The starting design is a nanobody that lays its CDR3 loop along a strand of its target, a bacterial YcgL domain-containing protein.

Target sequence: METNVQPDDSVKDQWAFIVVQNPGTGSEQFMGFKTPENEQEFIPAFATKPEAEQCFLLMPKDIMNNKYEIQAIHRDDLILTARNNGFDVFLMDEKSCIKKKL

Starting nanobody: EVQLVESGGGVVQPGRSLRLSCAASGFTISSYAMHWVRQAPGKGLEWIGWIDTDGDVNYNPSLKSLVTISRDDSTNTLYLQMNSLRAEDTAIYYCARERHGDGIVLIDYWGKGTLVTVSS

The two are predicted to dock like this:
């Protein structure tokens, strides 16, 4: 009955895609949002890169020429980083709708 | 109370120009990076560009030749000038405030948006 994969499992569920400001610099930051309705602070995450790209409509560019970039990150690392800073992580779809809280 | 109120939207013919305003209250607009973002029907959010606290402006490369972002600190107002409007520029246009954090950059306040419809 029990599988040897992580809770909330599929193999692809080990990774998420997030938007990063100033990637590869000393000013690198994950992009977060504050909801106007309940002032909840969260990092939007996506199961696939195309979903993130469609939601934010960011142009693919050479990393040296872009201030914002979509990057893959391990979900465990993302959740830990968000929790340590007081943020939730929401898995989102390409239309900015929340699918689930991670 | 922090508020952002966009205005200047409406119906315009293709090829025309339009200037949008974002009136800020509850904070000094020059103390934060400010963003213009739009959402066309059925699409995700498209960043148009942003102006940082030093007054430097960064644009979405696909829109750079068509738009100009400026800020008037004396009126606490952000502007978006759009030229050569096309039907694909039909969208709700939002301004948003960026708060620089420690490891997380936060878009913490949004306006309610102003609708621009480009129709022949």
């Amino acid at each position: 009955m029990e599988t040897n994969v992580q809770p909330d499992d599929s193999v692809k569920d080990q990774w998420a895609f997030i938007v990063v400001q100033n990637p590869g610099t000393g000013s690198e930051q994950f992009m977060g949002f504050k909801t106007p309705e309940n002032e909840q602070e969260f990092i939007p995450a996506f199961a696939t890169k195309p979903e993130a790209e469609q939601c934010f409509l960011l142009m693919p560019k050479d990393i040296m020429n872009n201030k914002y970039e979509i990057q893959a990150i391990h979900r465990d690392d993302l959740i830990l980083t968000a929790r340590n800073n007081g943020f939730d992580v929401f898995l989102m779809d390409e239309k900015s709708c929340i699918k689930k809280k991670l | 109370e922090v508020q952002l109120v966009e205005s200047g939207g409406g119906v315009v013919q293709p090829g025309r120009s339009l200037r949008l305003s974002c009136a800020a209250s509850g904070f000094t607009i020059s103390s934060y990076a400010m963003h213009w973002v739009r959402q066309a029907p059925g699409k995700g959010l498209e960043w148009i560009g942003w102006i940082d606290t030093d007054g430097d402006v960064n644009y979405n490369p696909s829109l750079k030749s068509l738009v100009t972002i400026s800020r008037d600190d004396s009126t606490n107002t952000l502007y978006l000038q759009m030229n050569s409007l096309r039907a694909e520029d039909t969208a709700i246009y939002y301004c948003a405030r960026e708060r620089h954090g420690d490891g997380i950059v936060l878009i913490d306040y949004w306006g309610k948006g102003t609708l621009v419809t480009v129709s022949s």

Numbering is sequential along each chain, and residues are the binder's unless marked as the target's. Gly103, Val105 and Ile107 pair their backbones with target Phe30, Gly32 and Lys34, while framework Trp47 and Trp110 rest against target Phe33. All structures and binding effects here are predicted rather than measured.

## Position 107

Problem: What does Ile107→Phe do to binding?

Solution: It is predicted to be neutral. Phenylalanine keeps the backbone pairing and the contact with target Phe33, and adds target Met31. However, Trp50 and Glu98 lose contacts, perhaps offsetting that addition. Ile107 stays.

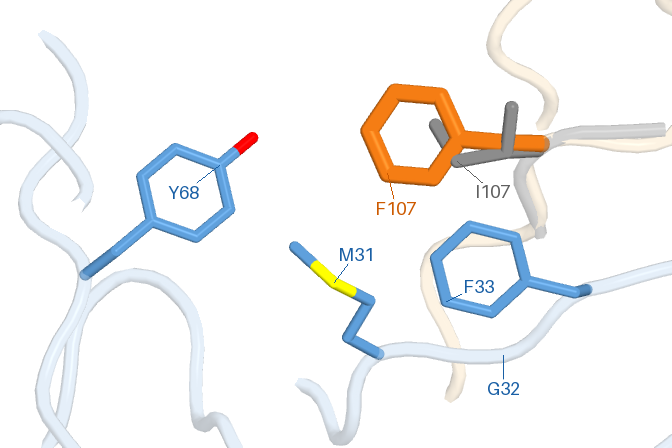
Ile107→Phe near target Met31, Gly32, Phe33 and Tyr68, with the old side chain gray, the new orange and target residues blue. Each close-up shows one of several predicted models, with close polar atoms joined by dashes; the description keeps to bonds found in a majority of the models.

## Position 108

Problem: How does Asp108→Ile fare?

Solution: It brings a predicted gain and becomes the parent sequence. Aspartate lies against target Lys34; with isoleucine the pose shifts, and position 108 takes over Ile107's backbone bonds to target Gly32 and Lys34. Its side chain meets target Met31 and Phe33, a greasy surface that plausibly suits it. Framework Gln39 gains hydrogen bonds, although Arg99 loses its salt bridge to target Glu41.

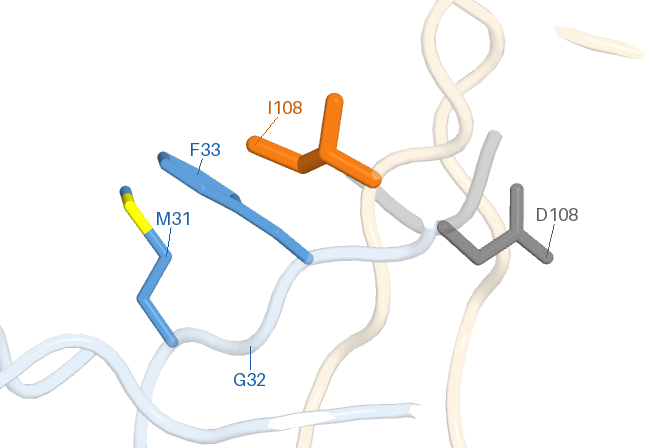
Asp108→Ile near target Met31, Gly32 and Phe33, with the old binder laid onto the new pose.

## Position 98

Problem: Does shortening an acid, Glu98→Asp, matter?

Solution: Predicted affinity is about the same. Glutamate hydrogen-bonds to target Tyr68, which aspartate only grazes, so that bond seems dispensable here. Glu98 remains.

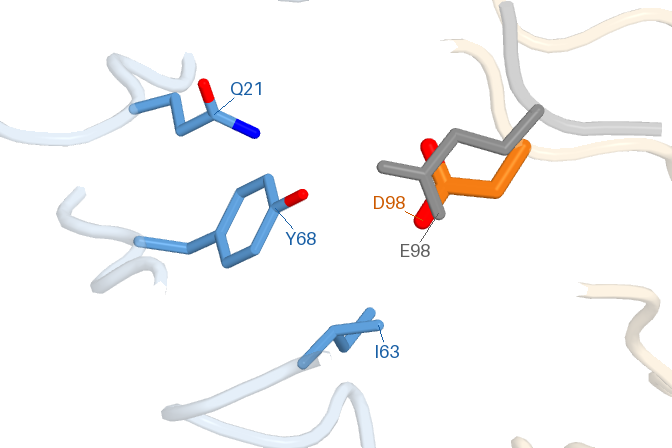
Glu98→Asp near target Gln21, Ile63 and Tyr68.

## Position 107 again

Problem: What follows from Ile107→His?

Solution: A large predicted loss, so isoleucine stays. In the parent sequence it nestles against target Gly32, Glu41 and Phe87. A polar ring may fit poorly there, but the mutant has no reliable pose to inspect.

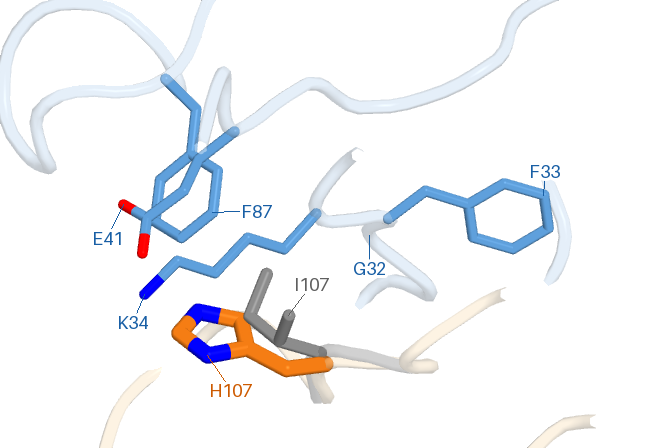
Ile107→His near target Gly32, Glu41 and Phe87.

## Position 109

Problem: What happens when Tyr109→Ile removes a ring and its hydroxyl?

Solution: The mutant is about as likely to bind, by the model, and is not kept. It gives up a hydrogen bond to target Glu41 but still leans on target Lys34, which may be enough.

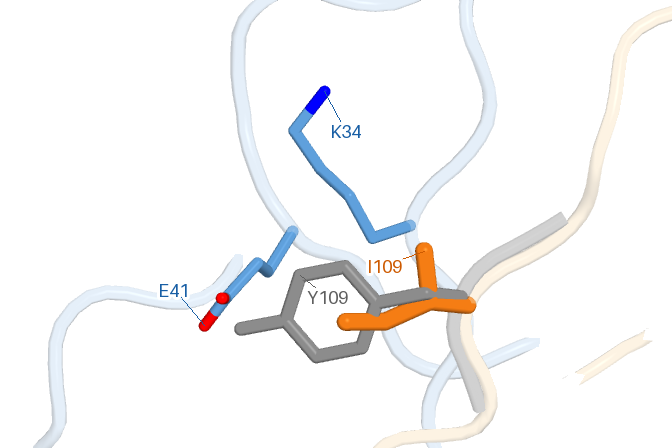
Tyr109→Ile beside target Lys34 and Glu41.

## Position 102

Problem: How does a longer acid, Asp102→Glu, compare?

Solution: The replacement is predicted to be neutral. Either acid only brushes target Gln29, so the extra length apparently has little to act on. Asp102 stays.

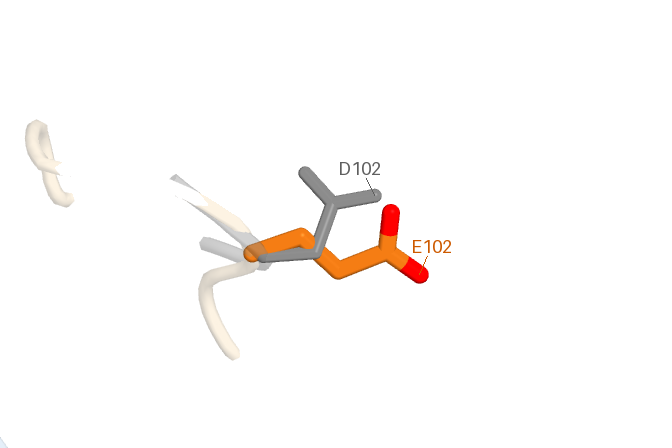
Asp102→Glu, with no target residue close enough to draw.

## Positions 98, 99, 101 and 108

Problem: What is the joint effect of Glu98→Gln/Arg99→Lys/Gly101→Leu/Ile108→Asp?

Solution: Predicted affinity is far lower, and none is retained. The mutant cannot be placed with confidence. Returning a charge beside target Met31 and Phe33 could hurt, as could disturbing Gly101's backbone bond to target Gln29, but this combination cannot separate the causes.

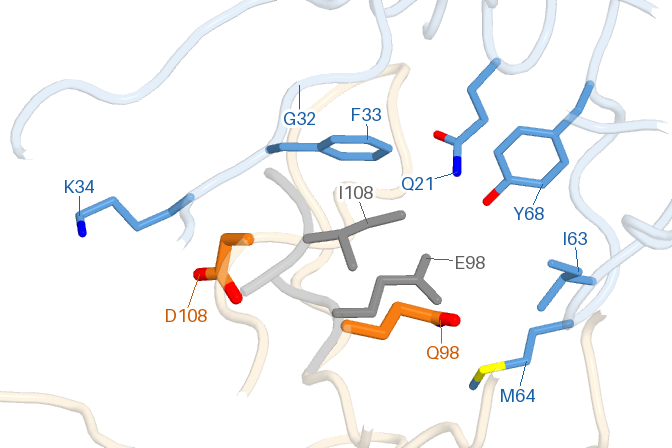
Ile108→Asp/Glu98→Gln near target Gln21, Phe33 and Tyr68, with the mutant laid onto the earlier pose.

## Position 108 again

Problem: Does moving a side-chain branch, Ile108→Leu, make a difference?

Solution: There is no clear predicted gain or loss. Leucine reproduces the packing against target Met31 and Phe33 and both backbone bonds, suggesting that hydrophobic character matters more than exact shape. Ile108 remains.

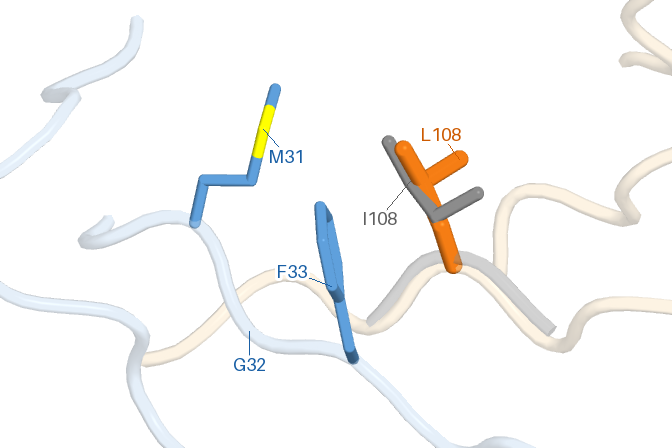
Ile108→Leu beside target Met31, Gly32 and Phe33.

## Position 101

Problem: What does Gly101→Leu do alone?

Solution: This mutant is predicted to bind far more weakly and is discarded. Glycine's backbone hydrogen-bonds to target Gln29, whereas leucine hardly reaches that residue. The loop may need a conformation that glycine adopts more easily. This replacement could also account for the earlier combination's result.

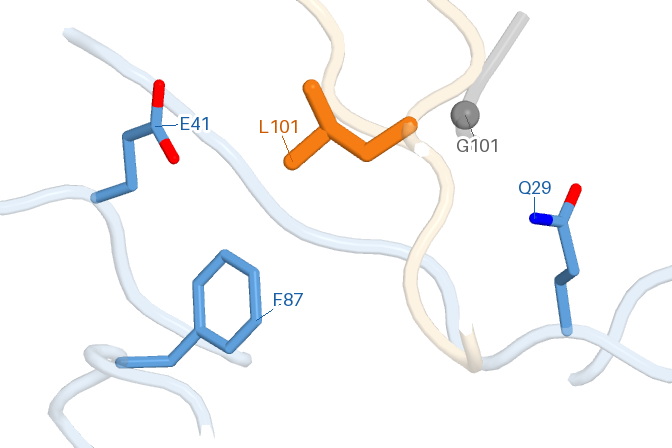
Gly101→Leu near target Gln29, Glu41 and Phe87.

## Position 104

Problem: How does introducing an amide, Ile104→Gln, play out?

Solution: It is predicted to be deleterious, so Ile104 stays. Glutamine preserves backbone pairing with target Phe30, touches target Thr81, and trades packing against target Asn85 for a backbone hydrogen bond. Meanwhile Ile107 loses some packing and Tyr109 its bond to target Glu41, so the cost may arise further along the loop.

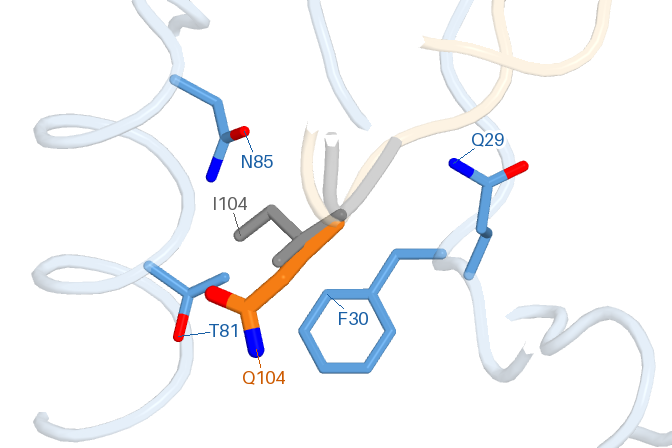
Ile104→Gln near target Phe30, Thr81 and Asn85.

## Position 106

Problem: What comes of Leu106→Phe?

Solution: The mutant is predicted to bind more tightly and becomes the parent sequence. Both residues pair with the backbone of target Phe30 and Gly32. Leucine packs only against target Gln29, while phenylalanine also reaches target Gln21, Phe30, Met31 and Tyr68. The broad ring probably covers surface that leucine leaves open.

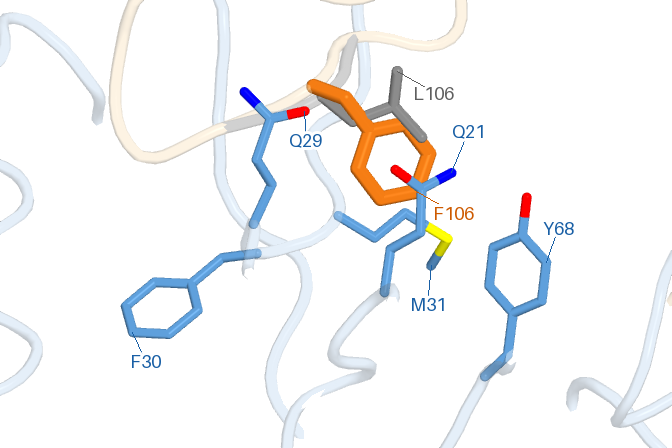
Leu106→Phe among target Gln21, Gln29, Phe30, Met31 and Tyr68.

## Position 99

Problem: Does removing a charge with Arg99→Ala change anything?

Solution: Predicted affinity holds steady. Arginine's salt bridge to target Glu41, present again in this parent sequence, disappears, as does Tyr109's hydrogen bond there. Such polar pairs may barely repay the cost of shedding water. The replacement is not carried forward.

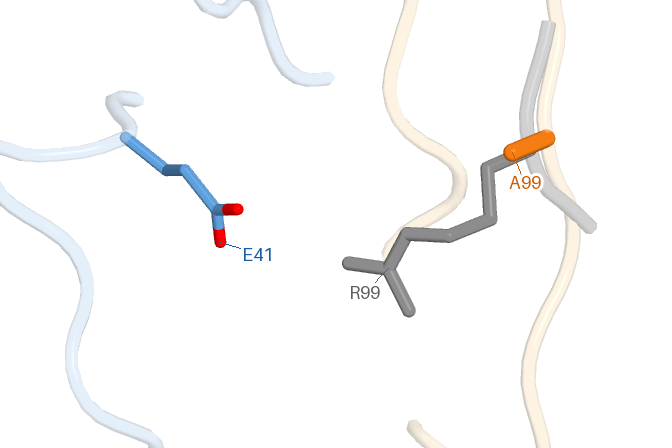
Arg99→Ala beside target Glu41.

## Back to position 108

Problem: Where does Ile108→Gln lead?

Solution: The mutant is far less likely to bind, by the model, and is dropped. No dependable pose emerges. Since leucine is tolerated here, the likely difficulty is burying a polar amide against target Met31 and Phe33.

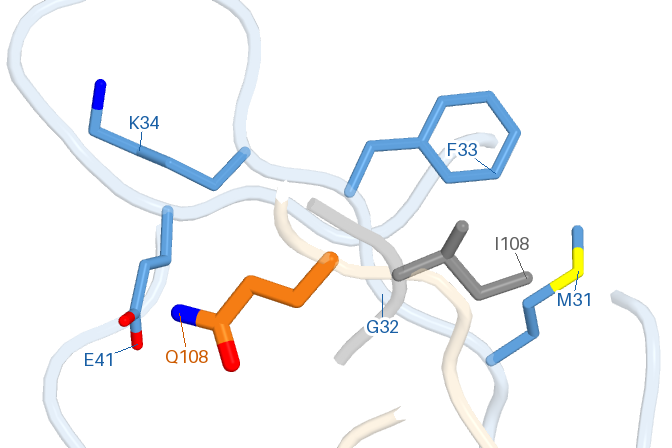
Ile108→Gln near target Met31 and Phe33, with the mutant laid onto the earlier pose.

## Positions 33, 99, 100 and 103

Problem: What is the joint effect of Ala33→Ile/Arg99→His/His100→Asn/Gly103→Asp?

Solution: Predicted affinity is far higher, and all four enter the parent sequence. In CDR1, Ile33 reaches target Ile63 and Met64, where alanine makes no lasting contact. His99 lacks arginine's salt bridge, Asn100 keeps a hydrogen bond to target Gln21 but not target Gln29, and Asp103 retains glycine's backbone bond to the latter. Framework Leu45 and Glu46 also gain contacts. The new hydrophobic packing is a tempting explanation, but no replacement is tested alone.

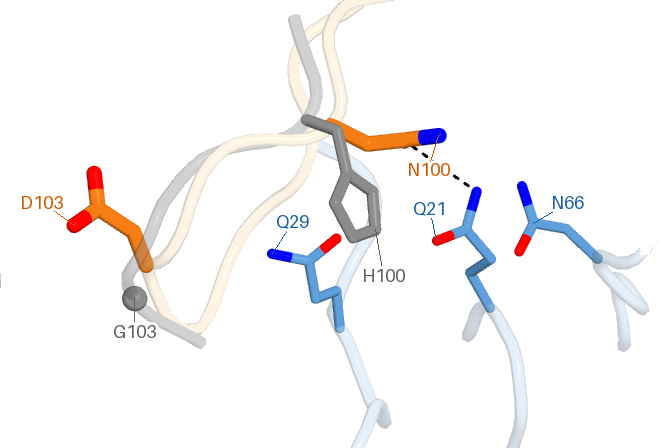
His100→Asn/Gly103→Asp near target Gln21, Gln29 and Asn66.

## Positions 54, 106, 108 and 109

Problem: How does Asp54→Ser/Phe106→Thr/Ile108→Pro/Tyr109→Arg fare?

Solution: It is predicted to be strongly deleterious and is set aside, with no trustworthy pose. Proline lacks the backbone NH used in strand pairing, and threonine is too small to match Phe106's reach across target Met31 and Tyr68. Either might contribute, as might the other replacements.

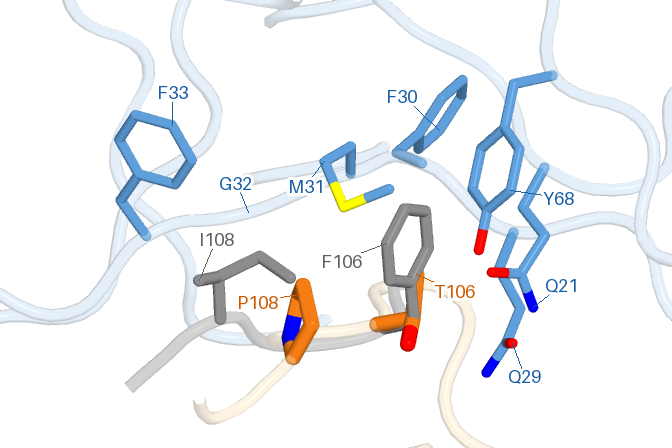
Phe106→Thr/Ile108→Pro near target Met31, Gly32, Phe33 and Tyr68.

## Positions 98, 102, 106 and 108

Problem: What about Glu98→Gly/Asp102→Pro/Phe106→Leu/Ile108→Asp?

Solution: The result is a large predicted loss, leaving the parent sequence unchanged. The pose is uncertain. Undoing two favorable replacements beside target Met31 probably contributes, though the new glycine and proline could also reshape the loop.

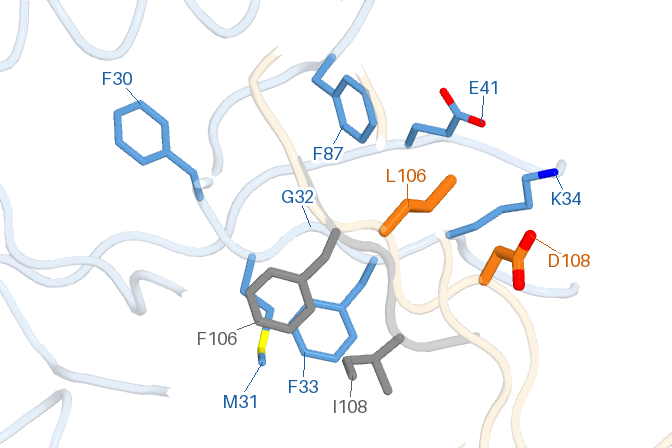
Phe106→Leu/Ile108→Asp near target Phe30, Met31, Gly32 and Phe33.

## Position 102 again

Problem: What does Asp102→Ser bring?

Solution: It is predicted to be neutral and is not adopted. Unlike the loosely engaged aspartate, serine makes a backbone bond to target Gln29 and touches target Phe87. Asn100 and Gly101 lose hydrogen bonds, however, so the changes may cancel.

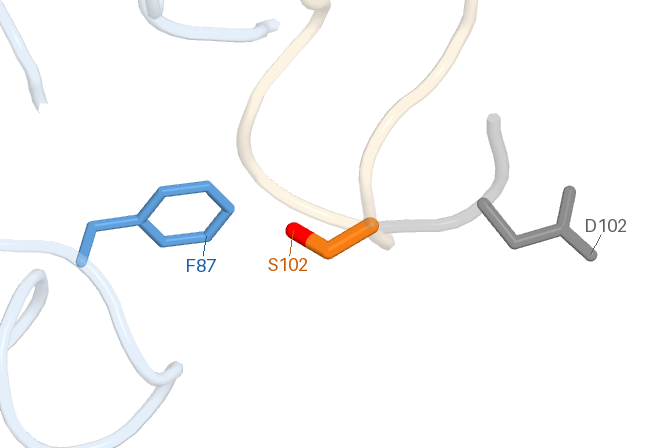
Asp102→Ser beside target Phe87, with the old binder laid onto the new pose.

## What this target wants

The best design carries Ala33→Ile/Arg99→His/His100→Asn/Gly103→Asp/Leu106→Phe/Asp108→Ile and is predicted to bind far more tightly than the start.

Final nanobody: EVQLVESGGGVVQPGRSLRLSCAASGFTISSYIMHWVRQAPGKGLEWIGWIDTDGDVNYNPSLKSLVTISRDDSTNTLYLQMNSLRAEDTAIYYCAREHNGDDIVFIIYWGKGTLVTVSS

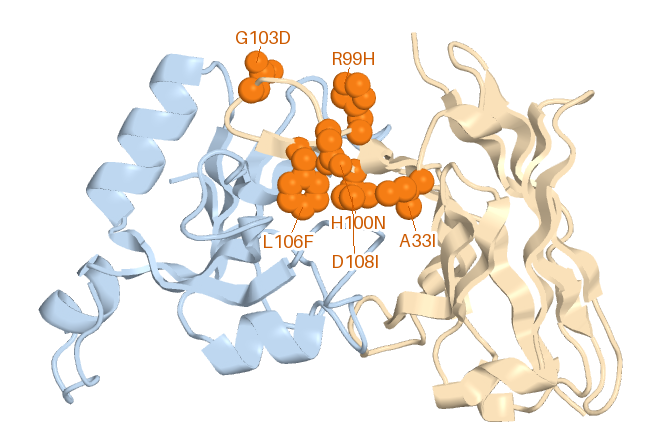
The final complex, with the target pale blue, the binder pale orange and side chains that differ from the start as orange spheres.

The predictions favor a CDR3 whose positions 104, 106 and 108 pair with the backbone of target Phe30, Gly32 and Lys34. Along this stretch they prefer hydrophobic side chains: isoleucine at 104 and 107, phenylalanine at 106, and isoleucine or leucine at 108, against target Met31 and Phe33. Framework Leu45, Trp47, Trp50 and Trp110 extend the interface, and Ile33 may help beside target Ile63 and Met64.

Positions 98, 99, 102 and 109 tolerate the single replacements tried, even where a hydrogen bond or salt bridge is lost. The predictions favor keeping glycine at 101 and avoiding polar side chains at 104, 107 and 108.